The starting design, an antibody Fv, sat across the strands and adjoining loops of its target, a transcription regulator PadR N-terminal domain-containing protein.

Target sequence: MYRMVPTSDIVLTQLRKGVVEYCVLACLRSGPAYGLELAERLGSDSSLLTSEGTLYPLLSRVRQQGWVTTTQVPSAVGPPRRYYEITDEGRAALETFLATWSRFTTDVRTTLES

Starting design: VH: QVQLQESGPGLVKPSETLSLTCTVSGFSVSRAFLHWVRQAPGKGLEWLGVITNGGQTFYNTPFTSRLTISVDTSKNQFSLKLSSVTAADTAVYYCARQLNKALAHWGQGTLVTVSS VL: EIVLTQSPDFQSVTPKEKVTITCRASQSIGKNLHWYQQKPDQSPKLLIKHASTLVSGIPSRFSGSGSGTDFTLTINSLEAEDAATYYCQQEDLGTLTFGQGTKLEIK

The predicted pose of the binder on its target:
């Protein structure tokens, strides 16, 4: 195995793991959102998603954990649109993540700069 | 703190348009599902309609031809217009915010009387 | 359209007793059923969300149960301040439906 230098895209994929579901919760703190709006915020407006194909499995997992609820709204020309909304459990999970992340990133930075 | 407050005329003449405004603080009207609910004297709660944070409206069936709900984002308000009113439209009118399919926050309500 | 039917419409109750109010949905709504208390001349107040989750700040003597079509609100030791009208509510495709209400009065 001679290729030992990953591309930045490979590193970003590794860094996103375990984090992006909480970024979904953060987007929902201020109110409900459509899946398309979340895809734009996390993909088009930032580099946290590479495709819509990675968002919907995350949303399904977050819903199964009880961290969001969904409200379906009729659409004039297609299937009902789905709004996602953070629950109290989701807010608590996000709070735990934010506190843990603060300590974790400090430790990582200190280690990387030593 | 989240607050909703209804305002508008307390007296409306028959056949005219009832117009109410809900002023909201503690959240943006463009980021919430917002409802109007009314209650005739001595009667139960009657859902009138909702506006989603995407601007779609859904009205209770008896009101689809007379009811308009709209949002003014610049004033952080949403409003109700009910046309062609009769005495049967006399009620206390509430605005309310939906959280997770339930109406978690309510205004204090305002009585509107339809009388000559 | 989903219809919610409450029972009873009215109940005269004695303090310290257990009170049970029911709500029946015309079709299955899972746990998408919420309970409100409305005291005279006041706005409704959310008590229970999603059939059984007590809202923060609501006394623990209130509880909710049920799933599907049959739902119950229970007050385990009634207090005088609990004299009020109680409503159940569901949501479907953006629309809301309320039950007709159950009025509790103190004997």
């Amino acid at each position: 195995m001679y290729r030992m230098v990953p591309t930045s895209d490979i590193v970003l994929t590794q860094l996103r793991k375990g984090v992006v579901e909480y970024c979904v919760l953060a987007c929902l703190r201020s109110g409900p959102a459509y899946g398309l709006e979340l895809a734009e915020r996390l993909g088009s407006d930032s580099s946290l998603l590479t495709s819509e194909g990675t968002l919907y499995p995350l949303l399904s997992r977050v819903r199964q954990q009880g961290w969001v609820t969904t409200t379906q709204v009729p659409s004039a020309v297609g299937p009902p649109r789905r709004y996602y909304e953070i629950t109290d459990e989701g807010r608590a999970a996000l709070e735990t993540f934010l506190a843990t992340w603060s300590r974790f990133t400090t430790d990582v930075r200190t280690t990387l700069e030593s | 703190q989240v607050q909703l407050q209804e305002s508008g005329p307390g007296l409306v003449k028959p056949s005219e348009t009832l117009s109410l405004t809900c002023t909201v603080s503690g959240f943006s009207v463009s980021r919430a599902f917002l409802h109007w609910v009314r209650q005739a004297p001595g009667k139960g709660l009657e859902w009138l309609g909702v506006i989603t944070n995407g601007g779609q409206t859904f009205y209770n069936t008896p009101f689809t031809s007379r009811l308009t709900i709209s949002v003014d984002t610049s004033k952080n308000q949403f409003s109700l217009k009910l046309s062609s009113v009769t005495a049967a439209d006399t009620a206390v009118y509430y605005c309310a915010r939906q959280l997770n399919k339930a109406l978690a926050h309510w205004g204090q309500g305002t009585l509107v009387t339809v009388s000559s | 359209e989903i219809v919610l039917t409450q029972s009873p419409d009215f109940q005269s109750v004695t303090p310290k007793e257990k009170v049970t109010i029911t709500c029946r949905a015309s079709q299955s709504i899972g746990k998408n059923l919420h309970w409100y208390q409305q005291k005279p001349d006041q706005s409704p107040k959310l008590l229970i969300k999603h059939a059984s989750t007590l809202v923060s700040g609501i006394p623990s003597r209130f509880s909710g149960s049920g799933s599907g079509t049959d739902f119950t609100l229970t007050i385990n030791s009634l207090e005088a301040e609990d004299a009020a009208t109680y409503y159940c509510q569901q949501e479907d495709l953006g629309t809301l439906t309320f039950g007709q209400g159950t009025k509790l009065e103190i004997k």

All structures and binding effects described here were computed, and none was measured. Numbering runs sequentially along each chain, and residues without a heavy-chain or light-chain label belong to the target.

Heavy-chain Phe33 and Phe58 together covered a patch formed by the target's Pro32, Thr71, Val73, Pro74 and Tyr83. Around them, heavy-chain Asn53, Gln56, Asn100 and Lys101 made hydrogen bonds, while salt bridges joined heavy-chain Arg31 to Glu37 and light-chain Lys49 to Asp88. Each mutant was built on and compared with the reference, the best design up to that point.

Modeling suggested that, with methionine in place of light-chain Leu93, the binder gained affinity. The leucine, in CDR-L3, had rested against Gln72 and Pro74; methionine kept both contacts and reached Pro80. Its flexible, unbranched chain may have been easier to accommodate beside this target loop. The mutant became the reference.

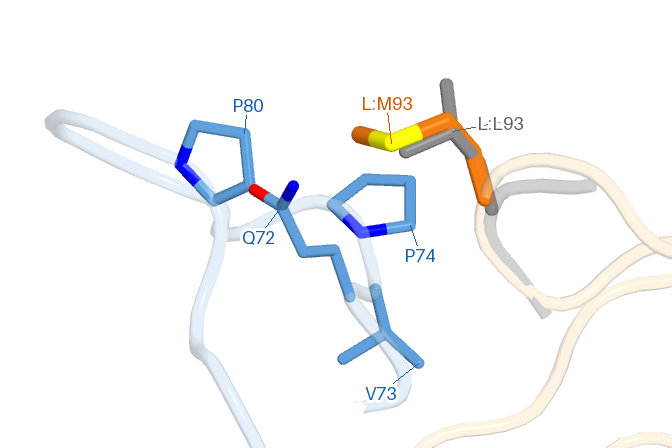
Methionine (orange) in place of light-chain Leu93 (gray), with target Gln72, Val73, Pro74 and Pro80 (blue). Only one of the repeated predictions is pictured each time, with dashes for its possible hydrogen bonds; the discussion ignores those that don't recur across predictions.

The mutant with phenylalanine in place of light-chain Glu91 was predicted to perform better than the reference. Glutamate had only grazed Thr71 and Gln72, whereas the ring lay against Thr71. Heavy-chain Lys101 also settled onto Thr71 and light-chain Met93 onto Val73, although light-chain Gly94 lost a backbone hydrogen bond to Gln72. A nonpolar ring probably suited this uncharged stretch of strand better than a carboxylate, and it was carried forward.

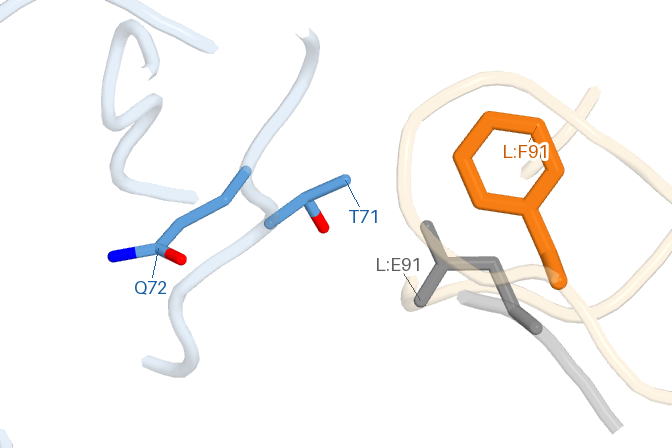
Phenylalanine in place of light-chain Glu91, with target Thr71 and Gln72.

The calculations suggested that histidine in place of heavy-chain Phe33 greatly loosened binding. The CDR-H1 phenylalanine had pressed against Val73 and Tyr83. The mutant could not be placed reliably on the target, so its contacts remained unknown, but a smaller, more polar ring was plausibly a poor match for this hydrophobic patch. Phenylalanine stayed.

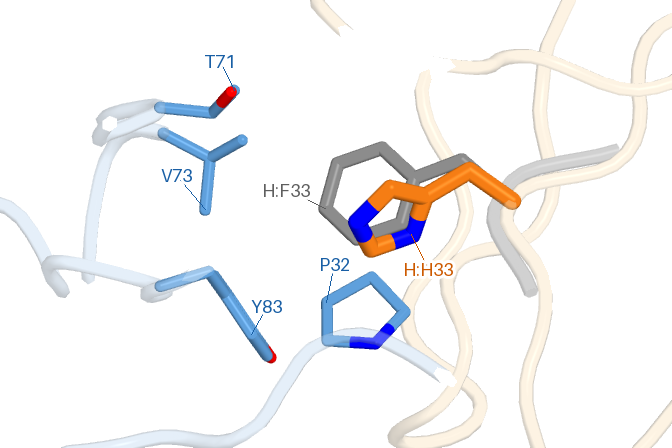
Histidine in place of heavy-chain Phe33, overlaid on the reference pose, with target Pro32, Thr71, Val73 and Tyr83.

The binder with asparagine in place of light-chain Lys49 was expected to bind far less avidly than the reference. This framework lysine had paired with Asp88 on a target helix, and the short, neutral amide found no lasting partner. Heavy-chain Asn100 also lost its hydrogen bonds to Thr69 and the Ile86 backbone, along with its packing against Glu85. The lysine, which apparently steadied this side of the interface, was retained.

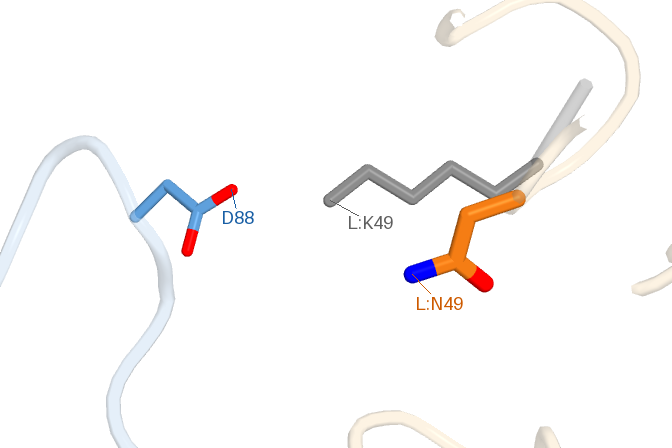
Asparagine in place of light-chain Lys49, with target Asp88.

Serine in place of light-chain Phe91 strongly disfavored binding in the model and was set aside. Serine made no persistent contact where the ring had covered Thr71, and light-chain Met93 came away from Val73. The backbone hydrogen bond between light-chain Gly94 and Gln72 returned but did not compensate. Since serine is also uncharged, phenylalanine's advantage probably lay in its nonpolar bulk more than in the removal of a charge.

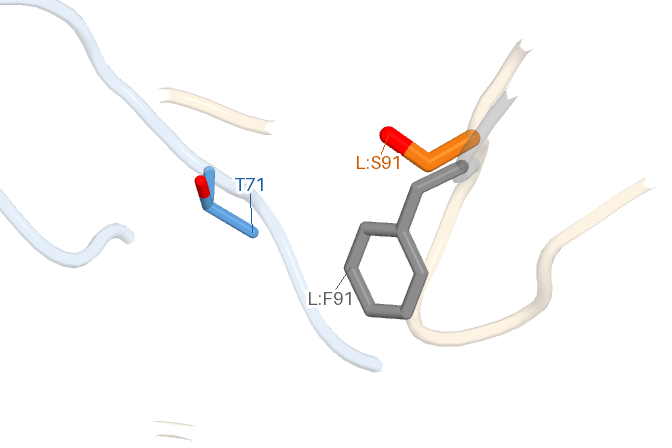
Serine in place of light-chain Phe91, with target Thr71.

The computed verdict on valine in place of heavy-chain Arg31 was essentially unchanged binding. Arginine had hydrogen-bonded to Ser30 and the Cys27 backbone and paired with Glu37; valine kept only the packing against Ser30. Those polar bonds may have done little more than repay the cost of desolvating arginine and holding it near the positive Arg41. The reference stood.

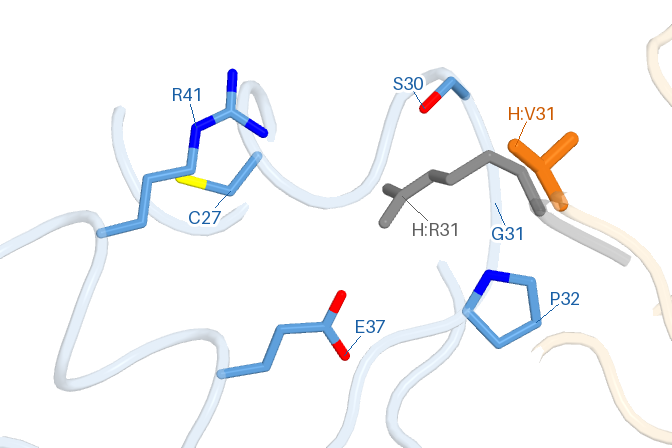
Valine in place of heavy-chain Arg31, with target Cys27, Ser30, Glu37 and Arg41.

With tyrosine in place of heavy-chain Leu99, modeling suggested that the binder retained about the same affinity. The CDR-H3 leucine had scarcely reached Glu85, while tyrosine lay against it and hydrogen-bonded to the side chain and backbone of Asp88. However, heavy-chain Asn100 lost its packing against Glu85, and heavy-chain Arg31 its bonds to Cys27 and Glu37. Gains and losses may have cancelled, and leucine was kept.

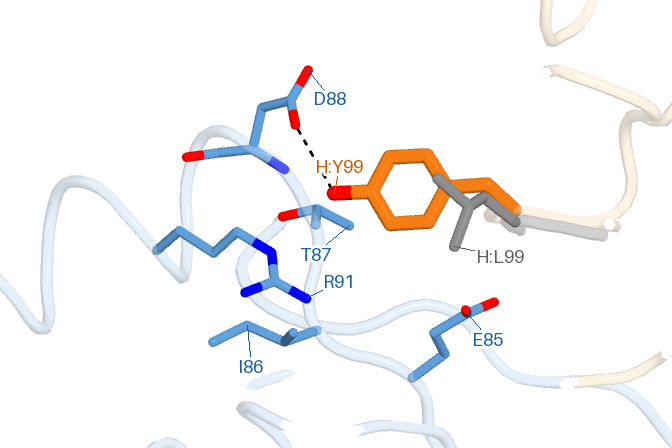
Tyrosine in place of heavy-chain Leu99, with target Glu85, Ile86, Thr87 and Asp88.

The mutant carrying leucine in place of heavy-chain Arg31 was predicted to perform on par with the reference and was not adopted. Like valine, leucine leaned on Ser30 and gave up the arginine's hydrogen bonds and salt bridge. It also removed the positive charge near Arg41, which may again have balanced the loss.

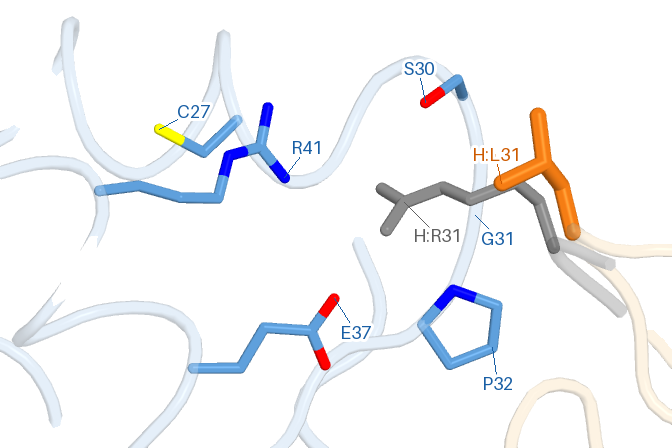
Leucine in place of heavy-chain Arg31, with target Cys27, Ser30, Glu37 and Arg41.

The modeled complex suggested that tryptophan in place of heavy-chain Gln56 loosened binding sharply. The CDR-H2 glutamine had donated a hydrogen bond to the backbone of Pro74, whereas the indole merely brushed Arg81. A well-aimed polar contact had seemingly been exchanged for bulk with nowhere to bury itself, and glutamine remained.

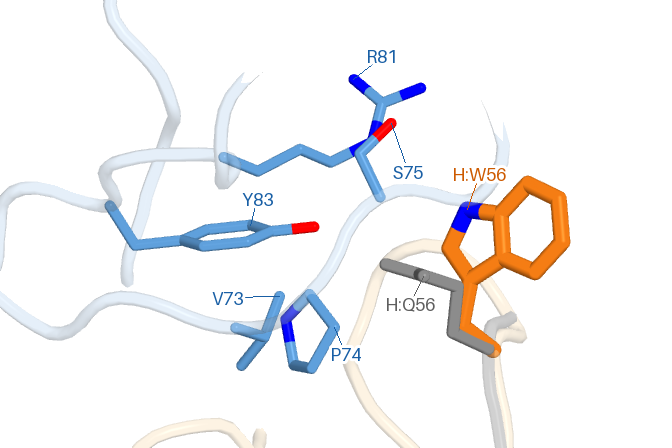
Tryptophan in place of heavy-chain Gln56, with target Pro74, Ser75 and Arg81.

With glycine in place of light-chain Met93, the binder was expected to bind about as avidly as the reference. Methionine had fitted against Gln72, Val73, Pro74 and Pro80, while glycine only skimmed the stretch from Thr71 to Pro74. The contacts did not explain this tolerance, though it implied that the side chain's packing was dispensable. Methionine was kept.

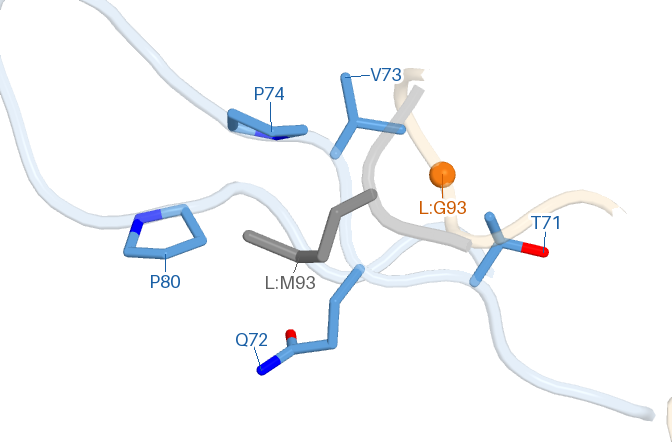
Glycine in place of light-chain Met93, with target Gln72, Val73, Pro74 and Pro80.

Leucine in place of light-chain Gly94 disfavored predicted binding and was dropped. Glycine had made only glancing contact from Gln72 to Pro74. Leucine settled on Val73, but heavy-chain Phe33 lost that same residue, and heavy-chain Gln56 traded its hydrogen bond to the Pro74 backbone for one to Tyr34. The added bulk appeared to displace useful interactions, which new CDR-H2 contacts with Tyr83 did not make up for.

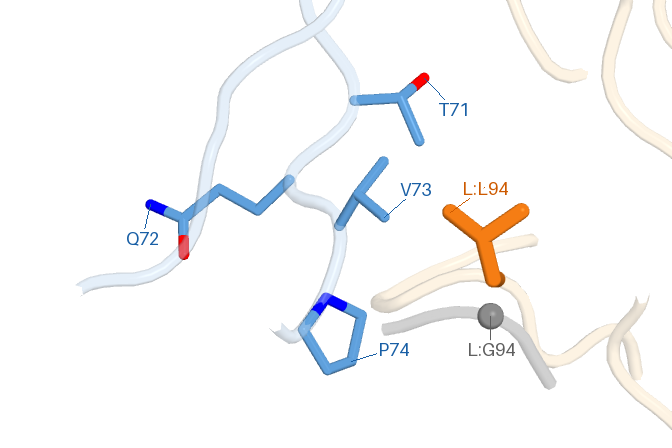
Leucine in place of light-chain Gly94, with target Gln72, Val73 and Pro74.

For tyrosine in place of heavy-chain Arg31, the model's verdict was little change in binding. The ring rested on Ser30 and reproduced none of the arginine's bonds to Cys27, Ser30 or Glu37. An aromatic side chain thus seemed to offer no more here than an aliphatic one, and arginine stayed.

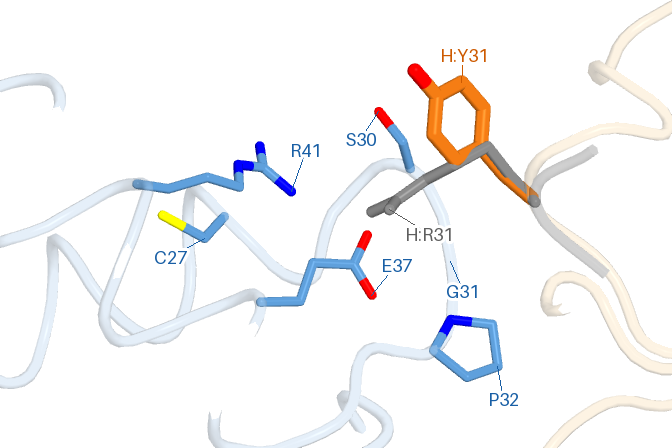
Tyrosine in place of heavy-chain Arg31, with target Cys27, Ser30, Glu37 and Arg41.

Modeling indicated that, with valine in place of light-chain Met93, the binder lost much of its affinity. Valine held on to Pro74 but not to Gln72, Val73 or Pro80. Lost packing alone was an unlikely cause, because glycine had been tolerated. Valine branches right beside the backbone and may have strained or crowded CDR-L3 as neither glycine nor methionine did. The substitution was discarded.

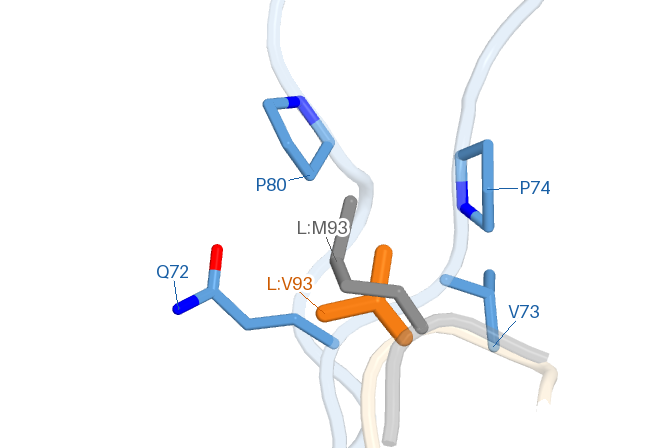
Valine in place of light-chain Met93, with target Gln72, Val73, Pro74 and Pro80.

The mutant with valine in place of heavy-chain Thr52 was predicted to outperform the reference. Threonine had lain at the fringe of Val73 and Tyr83; valine, similar in shape but with a methyl for the hydroxyl, packed against Tyr83. Heavy-chain Phe33 gained contact with Thr71, while heavy-chain Arg31 lost its salt bridge and CDR-H3 lost hydrogen bonds to the Thr70 and Ile86 backbones. A more continuous nonpolar surface probably outweighed those losses, and this mutant became the reference.

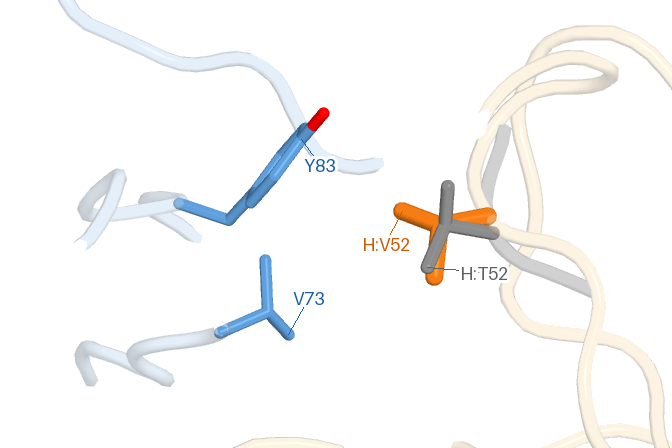
Valine in place of heavy-chain Thr52, with target Val73 and Tyr83.

In the modeled complex, tyrosine in place of heavy-chain Asn100 did not appreciably change binding. Tyrosine preserved the packing and main-chain hydrogen bond with Glu85, exchanged the hydrogen bond to Thr69 for packing, and added contact with Thr87 and a bond to the Ile86 backbone. Light-chain Lys49 lost its salt bridge to Asp88, perhaps offsetting these gains. Asparagine was retained.

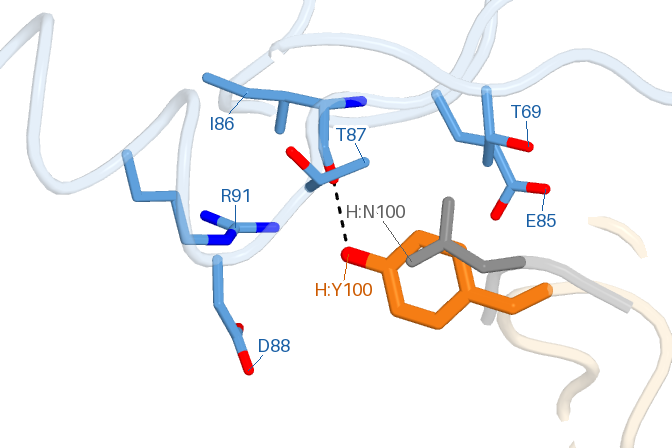
Tyrosine in place of heavy-chain Asn100, with target Thr69, Glu85, Ile86, Thr87 and Asp88.

The binder with threonine in place of heavy-chain Asn100 was expected to bind roughly as avidly as the reference, which stood unchanged. Threonine touched Thr69 without the asparagine's hydrogen bond and still lay against Glu85. Asparagine, tyrosine and threonine all bonded to Glu85 through their own backbone, which may explain why the side chain mattered so little.

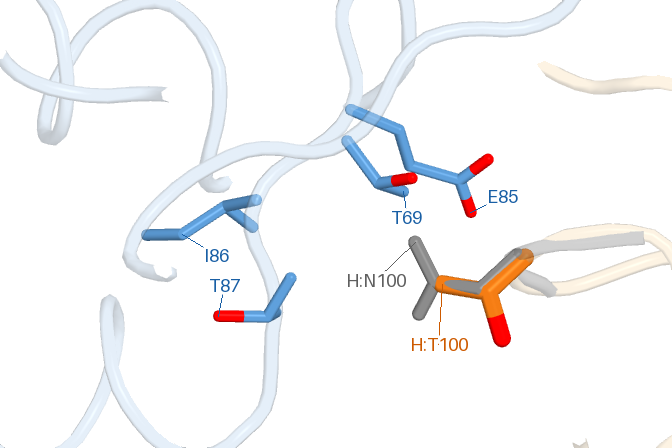
Threonine in place of heavy-chain Asn100, with target Thr69 and Glu85.

Tyrosine in place of heavy-chain Asn53 disfavored binding in the calculations and was not kept. Asparagine had hydrogen-bonded to the Pro32 backbone. Tyrosine gave up that bond, spread over Pro32, Ala33, Glu37 and Tyr83, and hydrogen-bonded to the latter two. Meanwhile, heavy-chain Arg31 lost its bond to Cys27 and its packing against Ser30 and Gly31. Despite its wider footprint, the ring may have disturbed the fit along this target loop.

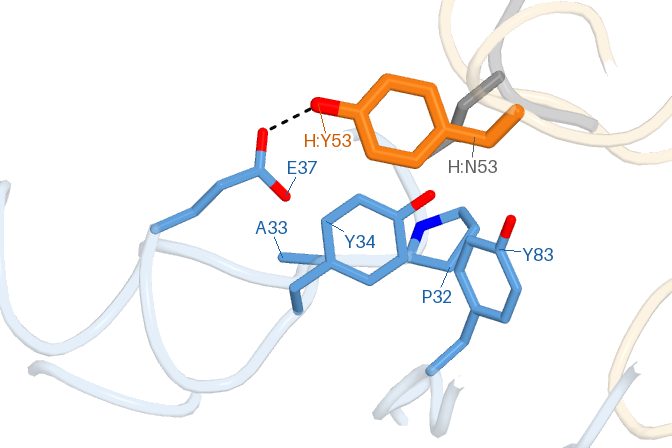
Tyrosine in place of heavy-chain Asn53, with target Pro32, Ala33, Glu37 and Tyr83.

The predicted verdict on tryptophan in place of heavy-chain Arg31 was much the same binding. In this reference, arginine had hydrogen-bonded to Ser30 and to the backbones of Cys27, Gly31 and Pro32. Tryptophan lost those bonds but still lay against Ser30 and Arg41, now without charge repulsion, and heavy-chain Asn53 gained a hydrogen bond to Glu37. The exchange appeared even, and arginine remained.

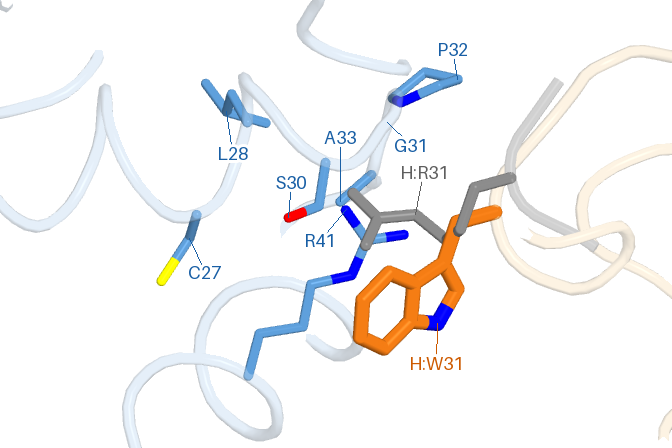
Tryptophan in place of heavy-chain Arg31, with target Cys27, Ser30, Gly31, Pro32 and Arg41.

The best design overall combined methionine in place of light-chain Leu93, phenylalanine in place of light-chain Glu91 and valine in place of heavy-chain Thr52. It was predicted to bind far better than the starting design, and its interface was modeled with confidence.

Final design: VH: QVQLQESGPGLVKPSETLSLTCTVSGFSVSRAFLHWVRQAPGKGLEWLGVIVNGGQTFYNTPFTSRLTISVDTSKNQFSLKLSSVTAADTAVYYCARQLNKALAHWGQGTLVTVSS VL: EIVLTQSPDFQSVTPKEKVTITCRASQSIGKNLHWYQQKPDQSPKLLIKHASTLVSGIPSRFSGSGSGTDFTLTINSLEAEDAATYYCQQFDMGTLTFGQGTKLEIK

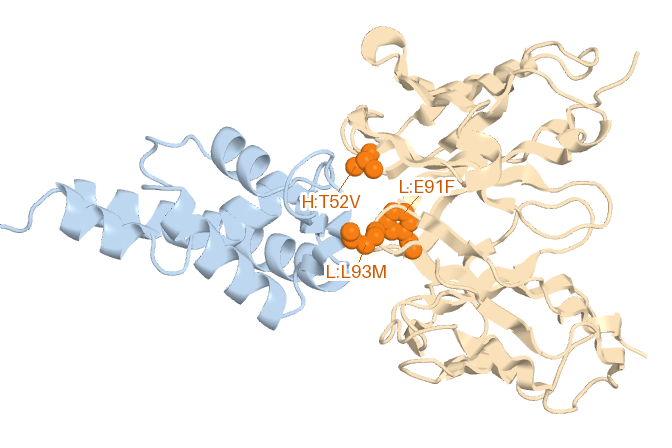
The whole final complex, with the target in pale blue, the binder in pale orange and the side chains that differ from the start as orange spheres.

The predictions favored a binder that covered the target's Thr71, Val73 and Tyr83 with nonpolar side chains: phenylalanine at heavy-chain 33 and light-chain 91, and valine at heavy-chain 52. Heavy-chain Phe58 adjoined this patch but was never varied. Around it, they favored lysine at light-chain 49 opposite Asp88, and the amides of heavy-chain Asn53 and Gln56 on the backbones of Pro32 and Pro74. Light-chain 93 did best with methionine or glycine, while heavy-chain 31 and 100 accepted every replacement tried without benefit.

The changes to avoid, by the same predictions, were polar residues over the hydrophobic patch, a short neutral side chain at light-chain 49, large rings at heavy-chain 53 or 56, bulk at light-chain 94 and branching at light-chain 93. Added contacts tended to bring no predicted gain when they came at the expense of a neighbor's hold on the target.